Side-chain substitutions in an antibody Fv directed at a small metal-binding protein

The surface covered by the binder was a helical stretch and its neighbouring loops on a small metal-binding protein from Thermoplasmatales. The binder was an antibody Fv, made of a heavy-chain and a light-chain variable domain. Every structure, and every gain, loss or tie in affinity, was estimated by computation rather than measured.

Target sequence, possibly one domain of the protein: MTYYFKCRDLGWDCSFEHHAEKREDLYPRIRIHFHYAHATNEISDEMMKKIDSVITEGERRDDLPI

Starting Fv: VH: QVQLQQSGPRLVRPSQTLSLTCAISGDSVSSSSVTWSWIRQSPSRGLEWLGRTLYRSSWLNDYAVSVKSRITVNPDTSRNQFTLQLNSVTPEDTALYYCARLEHLTGDGLDIYWGQGTLVTVSS VL: QSALTQPASVSGSPGQSITISCTGTSSDDVDLDGVTWYQQHPDKAPKVLLYYVSFRESGVSSRFSGSKSGNTASLTISGLQAEDQADYHCSSLAKNPLEVFGGGTKLTVL

Backbone model:
């Protein structure tokens, strides 16, 4: 089971994508991306709900970026 | 083509304020996708990030803890530049100072444009 | 004292592989998922090689690769060439909103 996040699914013009084998392993890189790209040093509870709502699941694809 | 041109004094006396300017061509200091940073380099301390200014619906600043009480980074939209002010300098502030434009684009890389560098000596 | 520790120097012969480490002094202080590696030749500004641990910047040779294990990130240079002789720096995001750099590593190609 692989978990996927696409920043564009938040409705932003942003090409960031990330995947992990455990859902909780997505958040470290998402946090770093938000800091640099979206000037968000701490992710609010409201924003975390939006992030969680766009995470998807599926089989791992070997051609995905890390 | 984005270019960053630095200006400012190369010799500053202890206790004075170090002021540097980074003039921008080929982009706007108010661009909402970038960060404008000051970074310095010395033999004893290596590379040190000092602080940034950025525009995201409003102007924001972040400063390194080591200099937070003495530093100000200001954008200037009318001249399309940003400045560094470092108060109460000591010889330990002697370094090569860079301004930098950072753009984090997901999947497309980390675009960094550097100014030419300004070697600032703090000495009496 | 930097929150990121690098060896002061490493050396290798042409054609060999070498690895440069970048270790957090505390896992709570530094987010190694944001590690960026820079190459710096004398009298020049640093150049990005890798970002997000292992993503290569456009135009960077596949001889440069990155990894992370525990609280250590690593830059590996395979097929070492004379032009690789330079200083190498790592950086990452420290506890909000700080950026920190390692002390730098001088690579000598023998």
């Amino acid at each position: 089971m692989t978990y996927y996040f696409k920043c564009r699914d938040l409705g932003w013009d942003c090409s960031f994508e990330h995947h992990a084998e455990k859902r909780e392993d997505l958040y470290p890189r998402i946090r770093i991306h938000f800091h640099y790209a979206h000037a968000t040093n701490e992710i609010s509870d409201e924003m975390m709900k939006k992030i969680d709502s766009v995470i998807t699941e599926g089989e791992r694809r070997d051609d995905l970026p890390i | 083509q984005v270019q960053l041109q630095q200006s400012g004094p190369r010799l500053v006396r202890p206790s004075q304020t170090l002021s540097l300017t980074c003039a921008i061509s080929g982009d706007s200091v108010s661009s909402s996708s970038v960060t404008w940073s000051w970074i310095r380099q010395s033999p004893s301390r290596g590379l040190e990030w000092l602080g940034r200014t950025l525009y995201r619906s409003s102007w924001l600043n972040d400063y390194a803890v080591s200099v937070k009480s003495r530093i100000t980074v200001n954008p200037d939209t009318s001249r399309n530049q940003f400045t560094l002010q470092l108060n109460s300098v000591t010889p330990e502030d002697t370094a090569l100072y860079y301004c930098a434009r950072l753009e984090h684009l997901t999947g497309d890389g980390l675009d960094i444009y550097w100014g030419q560098g300004t070697l600032v000596t703090v000495s009496s | 004292q930097s929150a990121l520790t690098q060896p002061a120097s490493v050396s290798g012969s042409p054609g060999q592989s070498i690895t440069i480490s970048c270790t957090g002094t505390s896992s709570d202080d530094v987010d190694l998922d944001g590690v960026t590696w820079y190459q710096q030749h004398p009298d020049k500004a640093p150049k990005v090689l890798l970002y997000y641990v292992s993503f290569r910047e456009s135009g960077v040779s596949s001889r440069f690769s990155g990894s992370k294990s525990g609280n250590t990130a690593s830059l590996t240079i395979s097929g070492l060439q004379a032009e690789d002789q330079a200083d190498y720096h790592c950086s990452s995001l420290a506890k909000n909103p700080l950026e920190v750099f390692g002390g730098g590593t001088k690579l000598t190609v023998l």

Residues were numbered sequentially along each chain, without an antibody numbering scheme. Each variant carried one substitution and was compared with the current lead, initially the starting Fv. Only substitutions that improved on the lead were carried forward.

Light-chain E99D, in CDR-L3, left predicted affinity about the same. Aspartate kept the negative charge on a shorter side chain, but neither Fv could be placed reliably on the target, so there were no trustworthy contacts to compare.

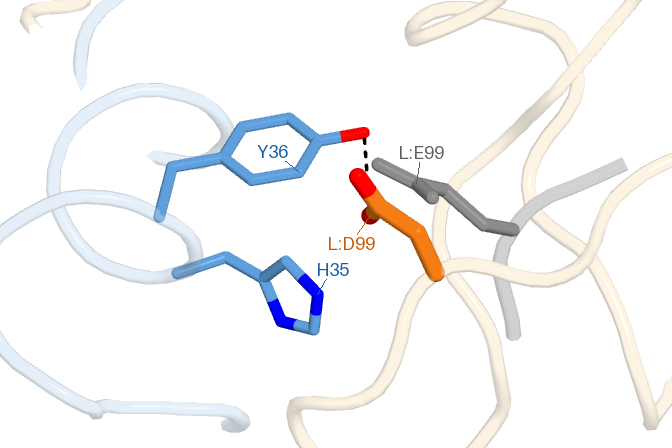
Light-chain E99D, with the old side chain in gray, the new one in orange, and target H35 and Y36 in blue. Dashes in these pictures mark polar contacts in a single prediction; only those that persist from model to model count as bonds in the text.

Light-chain D31S, in CDR-L1, scored level with the current lead. A small hydroxyl replaced a carboxylate. The aspartate's placement was uncertain, and the serine made no consistent contact with the target.

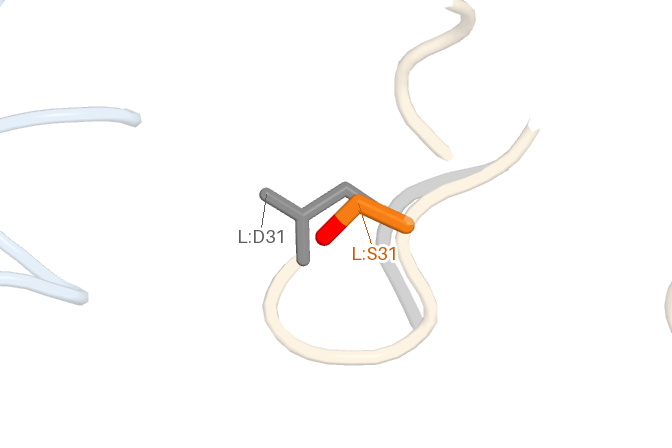
Light-chain D31S, with the old binder overlaid on the new pose and no target residue near enough to draw.

With light-chain N96I, in CDR-L3, predicted affinity was essentially unchanged. Exchanging a polar amide for a branched hydrocarbon left the binding geometry unresolved.

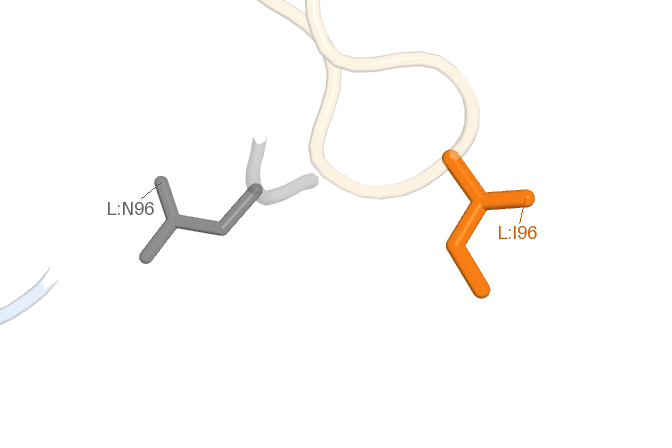
Light-chain N96I, with the old binder overlaid on the new pose and no target residue within drawing range.

Heavy-chain L54W, in CDR-H2, scored about even with the current lead. Tryptophan offered more hydrophobic surface than leucine, yet the Fv still had no well-defined position on the target.

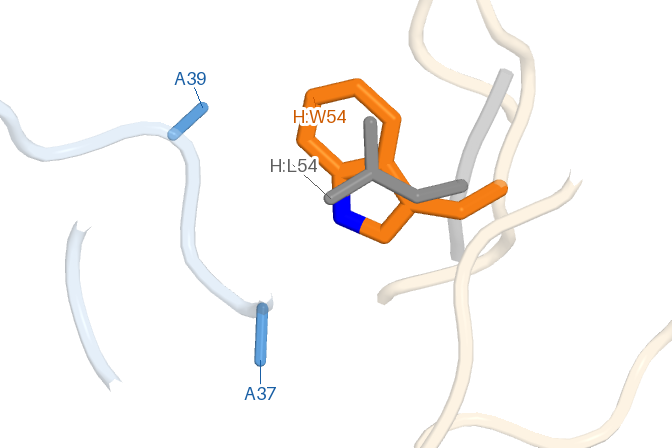
Heavy-chain L54W near target A37 and A39, with the old binder overlaid on the new pose.

Light-chain Y52E, in CDR-L2, gave far higher predicted affinity, and this variant became the current lead. Where the tyrosine version had no dependable placement, glutamate formed a salt bridge with target R29 and rested against target I32. Its carboxylate suited the positive arginine, while its methylene groups could lie beside the isoleucine one helical turn away. This pairing probably helped fix the Fv on the helix.

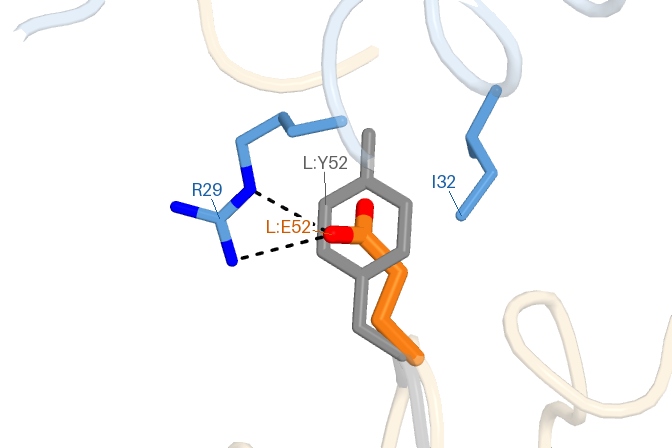
Light-chain Y52E with target R29 and I32, the old binder superimposed on the new pose.

Light-chain K95N, in CDR-L3, scored below the current lead. Lysine had lain against target E42 and formed a salt bridge with it, whereas the shorter, neutral asparagine touched target N41. The hydrogen bond from heavy-chain T35 to the backbone of target Y36 also disappeared. Losing the charge pair was a likely contributor to the decline.

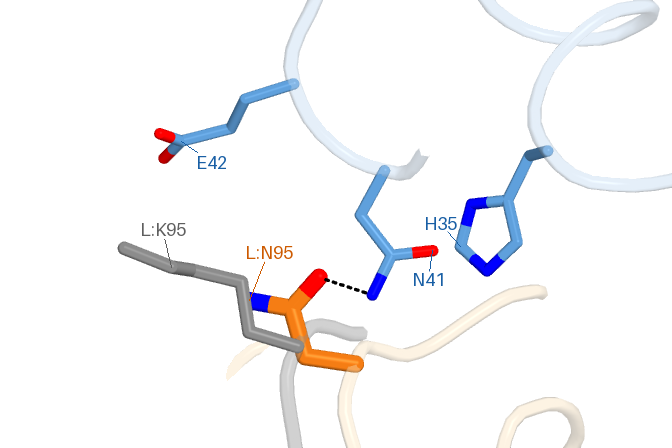
Light-chain K95N with target H35, N41 and E42.

Heavy-chain L105H, in CDR-H3, made little difference to predicted affinity and was not kept. Both side chains only grazed target F16, which may explain the tolerance. Elsewhere, heavy-chain R52 lost its hydrogen bond to the backbone of target Y36, and light-chain L98 lost contact with target H35, at no evident cost.

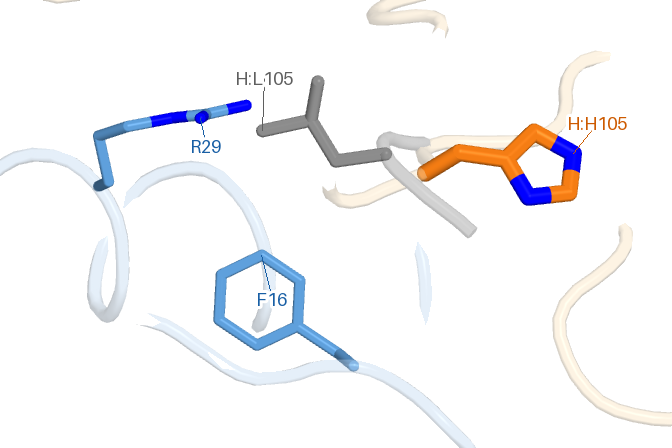
Heavy-chain L105H with target F16 and R29.

For heavy-chain T106M, also in CDR-H3, predicted affinity was lower. Threonine had sat against target F16, but methionine met target E17 and P65 instead, and heavy-chain T35 lost its hydrogen bond to the backbone of target Y36. The longer side chain seemed to fit poorly where the compact one had been.

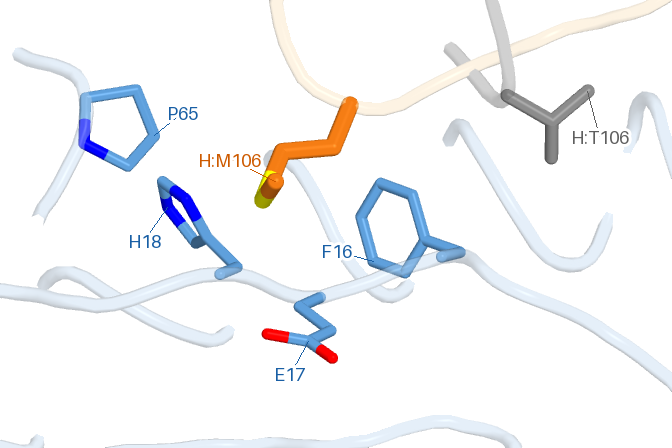
Heavy-chain T106M with target F16, E17, H18 and P65, the old binder superimposed on the new pose.

Light-chain L93N, in CDR-L3, scored below the current lead. Leucine had nestled among target I32, H35 and Y36. Asparagine hydrogen-bonded to the latter two, as light-chain E99 now did, but stayed closely packed only against target H35. Heavy-chain R52 lost its bond to the target Y36 backbone, and light-chain L98 its packing against target H35. The new polar contacts apparently did not repay the lost hydrophobic ones, a common result because polar groups must shed water to enter an interface.

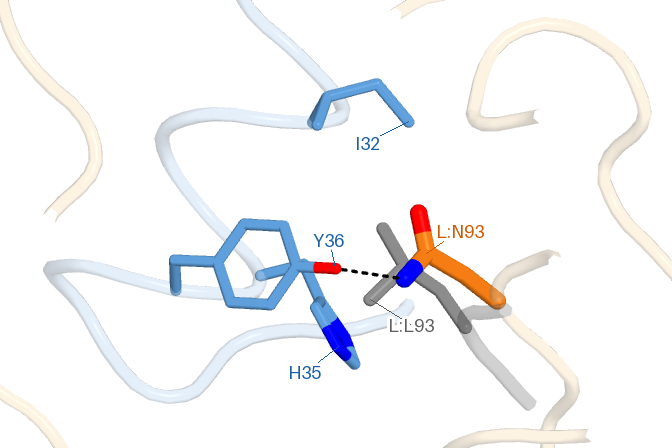
Light-chain L93N with target I32, H35 and Y36.

Light-chain L93I scored above the current lead and was carried forward alongside light-chain Y52E. Isoleucine, like leucine, contacted target I32, H35 and Y36, but the surroundings shifted. Heavy-chain R52 traded its bond to the target Y36 backbone for contact with target A39 and a hydrogen bond to target N41. Light-chain E99 gained a hydrogen bond to target H35 as light-chain L98 lost one, and light-chain K95 no longer lay against target E42. Branching closer to the backbone may have improved the fit while preserving the hydrophobic contact.

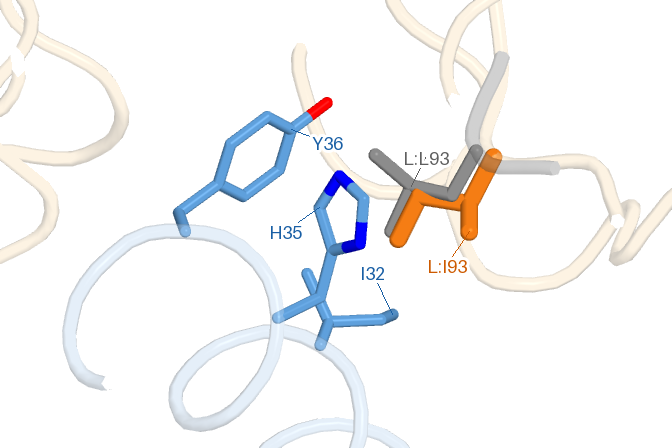
Light-chain L93I with target I32, H35 and Y36.

Light-chain E52Y restored the starting residue in CDR-L2, and predicted affinity was far lower. Tyrosine still touched target R29 and I32 but could not form the salt bridge, and heavy-chain R52 lost its hydrogen bond to target N41. Because the local packing partners were unchanged, the comparison pointed to charge as glutamate's main contribution.

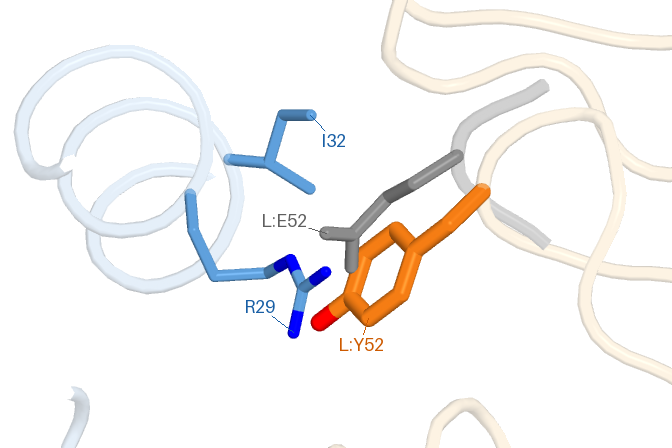
Light-chain E52Y with target R29 and I32.

Heavy-chain H104D, in CDR-H3, scored far below the current lead. Histidine had fitted against target F16, H33 and Y36, with both backbone and side-chain hydrogen bonding to target H33. Aspartate retained contact and a hydrogen bond with target H33 and even gained a salt bridge to target R29, but lost the other rings and the backbone bond. An extra charge pair evidently could not replace a ring seated among aromatic neighbours.

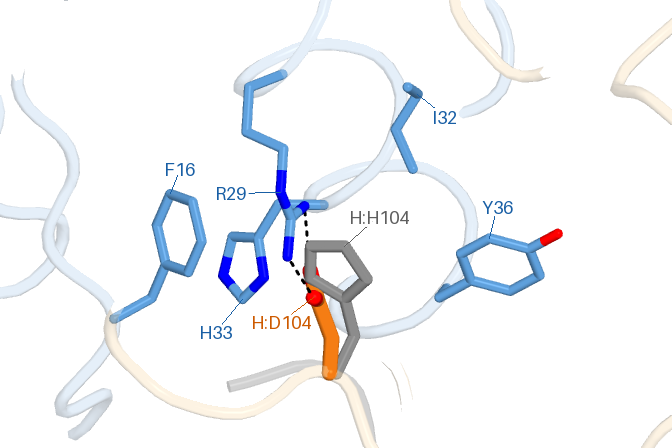
Heavy-chain H104D with target F16, R29, I32, H33 and Y36.

Heavy-chain G109Q, further along CDR-H3, lowered predicted affinity. Neither residue made lasting contact with the target, so the contacts did not explain the result. Glycine may have allowed a loop shape less accessible to glutamine.

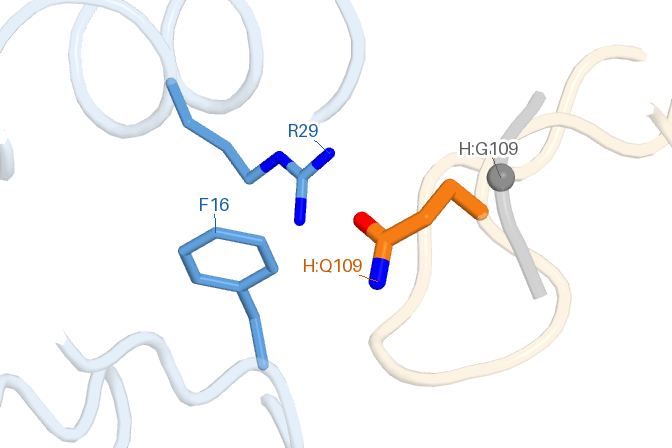
Heavy-chain G109Q with target F16 and R29.

Heavy-chain R56W, in CDR-H2, scored on a par with the current lead, which stayed in place. Arginine's hydrogen bond to the backbone of target A37 gave way to tryptophan packing against target W12 and H38. Heavy-chain S33 took up a bond to that same backbone, and both it and heavy-chain L54 gained contact with target A37. Gains and losses appeared to cancel.

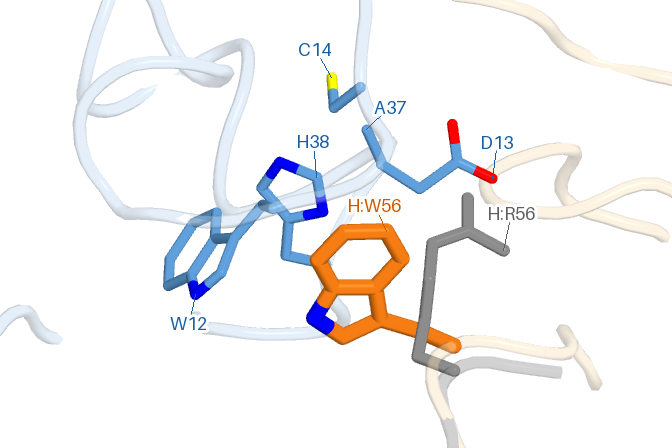
Heavy-chain R56W with target W12, D13, C14, A37 and H38.

With light-chain E99I, in CDR-L3, predicted affinity was lower. Glutamate had touched and hydrogen-bonded to target H35, whereas isoleucine lay against target Y36. Hydrogen bonds rearranged widely: heavy-chain R56 and light-chain L98 gained them, heavy-chain T35 lost its own, and heavy-chain R52 left target A39 and N41 for the target Y36 backbone. The position seemed to prefer a polar partner for the histidine, although the rearrangement may also have mattered.

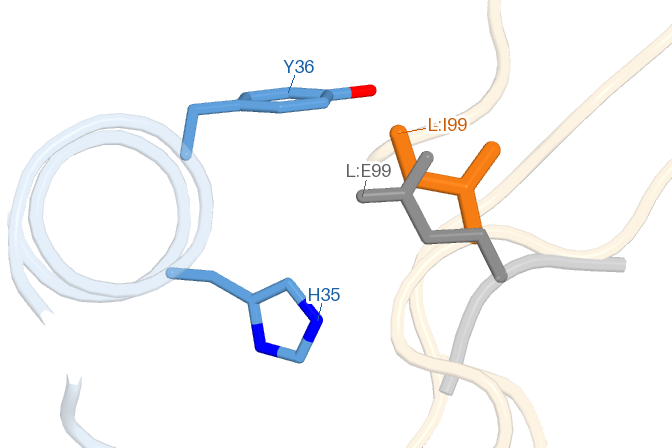
Light-chain E99I with target H35 and Y36.

Light-chain G34A, in CDR-L1, gave higher predicted affinity and joined the current lead. Glycine had only brushed target I32 and Y36, while alanine's methyl group settled against target I32. Light-chain E52 lost its close packing with target R29 but kept the salt bridge. The methyl plausibly filled a small hydrophobic gap.

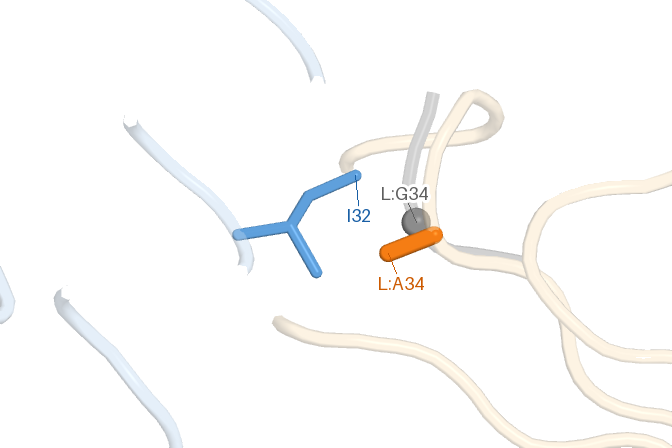
Light-chain G34A with target I32.

Light-chain E52R, in CDR-L2, scored far below the current lead. Arginine contacted target R29 and I32, but replaced the salt bridge with positive charges close together. Heavy-chain S32 also lost its hold on target D13, while heavy-chain R56 gained contacts with target Y36 and A37. As with tyrosine, the missing negative charge was the likely cause, here perhaps compounded by repulsion.

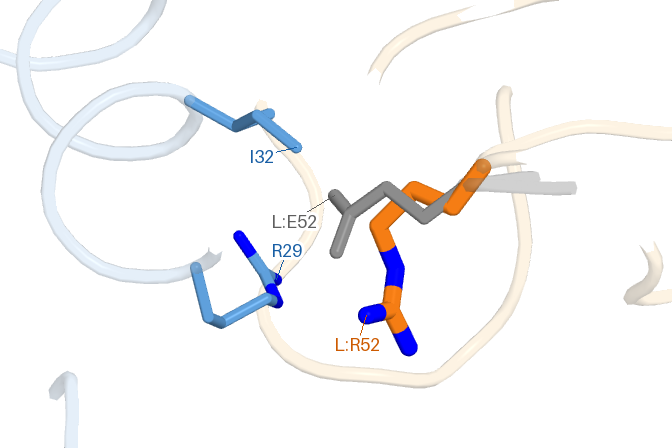
Light-chain E52R with target R29 and I32.

Heavy-chain R52W, in CDR-H2, left predicted affinity far lower. Arginine had hydrogen-bonded to target N41 and the backbone of target H35 while lying against target H35 and A39. Tryptophan kept only the alanine contact. Light-chain D33 also drew away from target P28, and light-chain E99 lost its bond to target H35. The rigid indole presumably lacked arginine's reach and its array of hydrogen-bond donors.

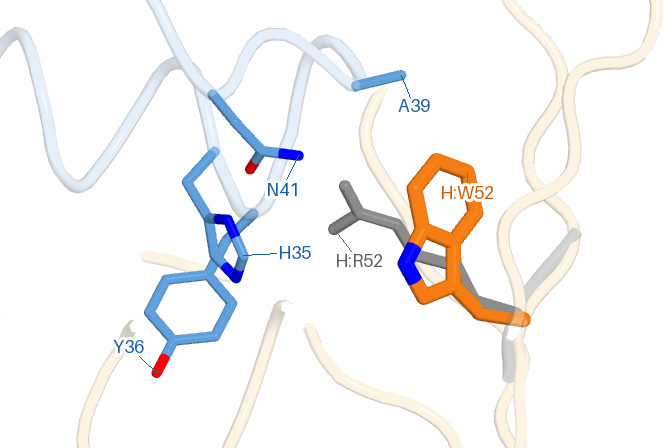
Heavy-chain R52W with target H35, Y36, A39 and N41.

The best design overall carried light-chain G34A, Y52E and L93I. Its predicted affinity was far higher than that of the starting Fv, and its interface was modelled with confidence.

Final Fv: VH: QVQLQQSGPRLVRPSQTLSLTCAISGDSVSSSSVTWSWIRQSPSRGLEWLGRTLYRSSWLNDYAVSVKSRITVNPDTSRNQFTLQLNSVTPEDTALYYCARLEHLTGDGLDIYWGQGTLVTVSS VL: QSALTQPASVSGSPGQSITISCTGTSSDDVDLDAVTWYQQHPDKAPKVLLYEVSFRESGVSSRFSGSKSGNTASLTISGLQAEDQADYHCSSIAKNPLEVFGGGTKLTVL

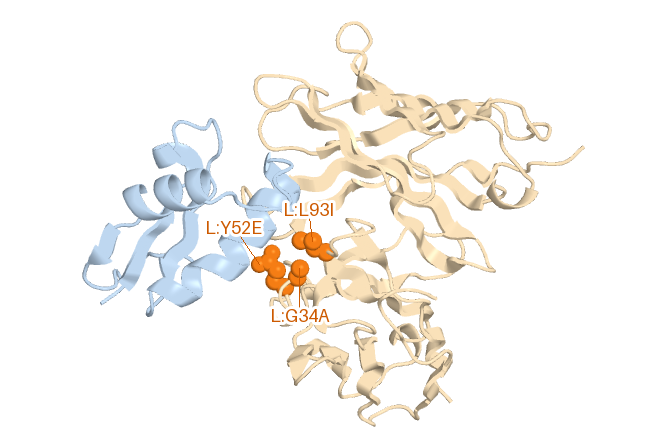
The whole final complex, with the target in pale blue, the binder in pale orange, and the side chains that differ from the start as orange spheres.

Taken together, the predictions favored an acidic residue at light-chain 52, facing target R29, and well-fitted hydrophobic groups around target I32: isoleucine at light-chain 93 and alanine at light-chain 34. They also favored histidine at heavy-chain 104 against target H33 and Y36, arginine at heavy-chain 52 spanning target H35 and N41, and glutamate at light-chain 99 beside target H35. Heavy-chain T106 and G109 and light-chain K95 were each preferred to the one alternative tried, although the lysine was not among the final contacts.

Heavy-chain 56 and 105 tolerated the substitutions tested. Light-chain D31 ended up paired with target R31, and heavy-chain L54 lay against target H38 and A39, but both were varied only while the lead's placement was uncertain, so their neutral results said little about the final interface. The predictions argued against a neutral aromatic or a positive charge at light-chain 52, a bulky ring at heavy-chain 52, and any exchange of packing for extra polar contacts at light-chain 93 or heavy-chain 104.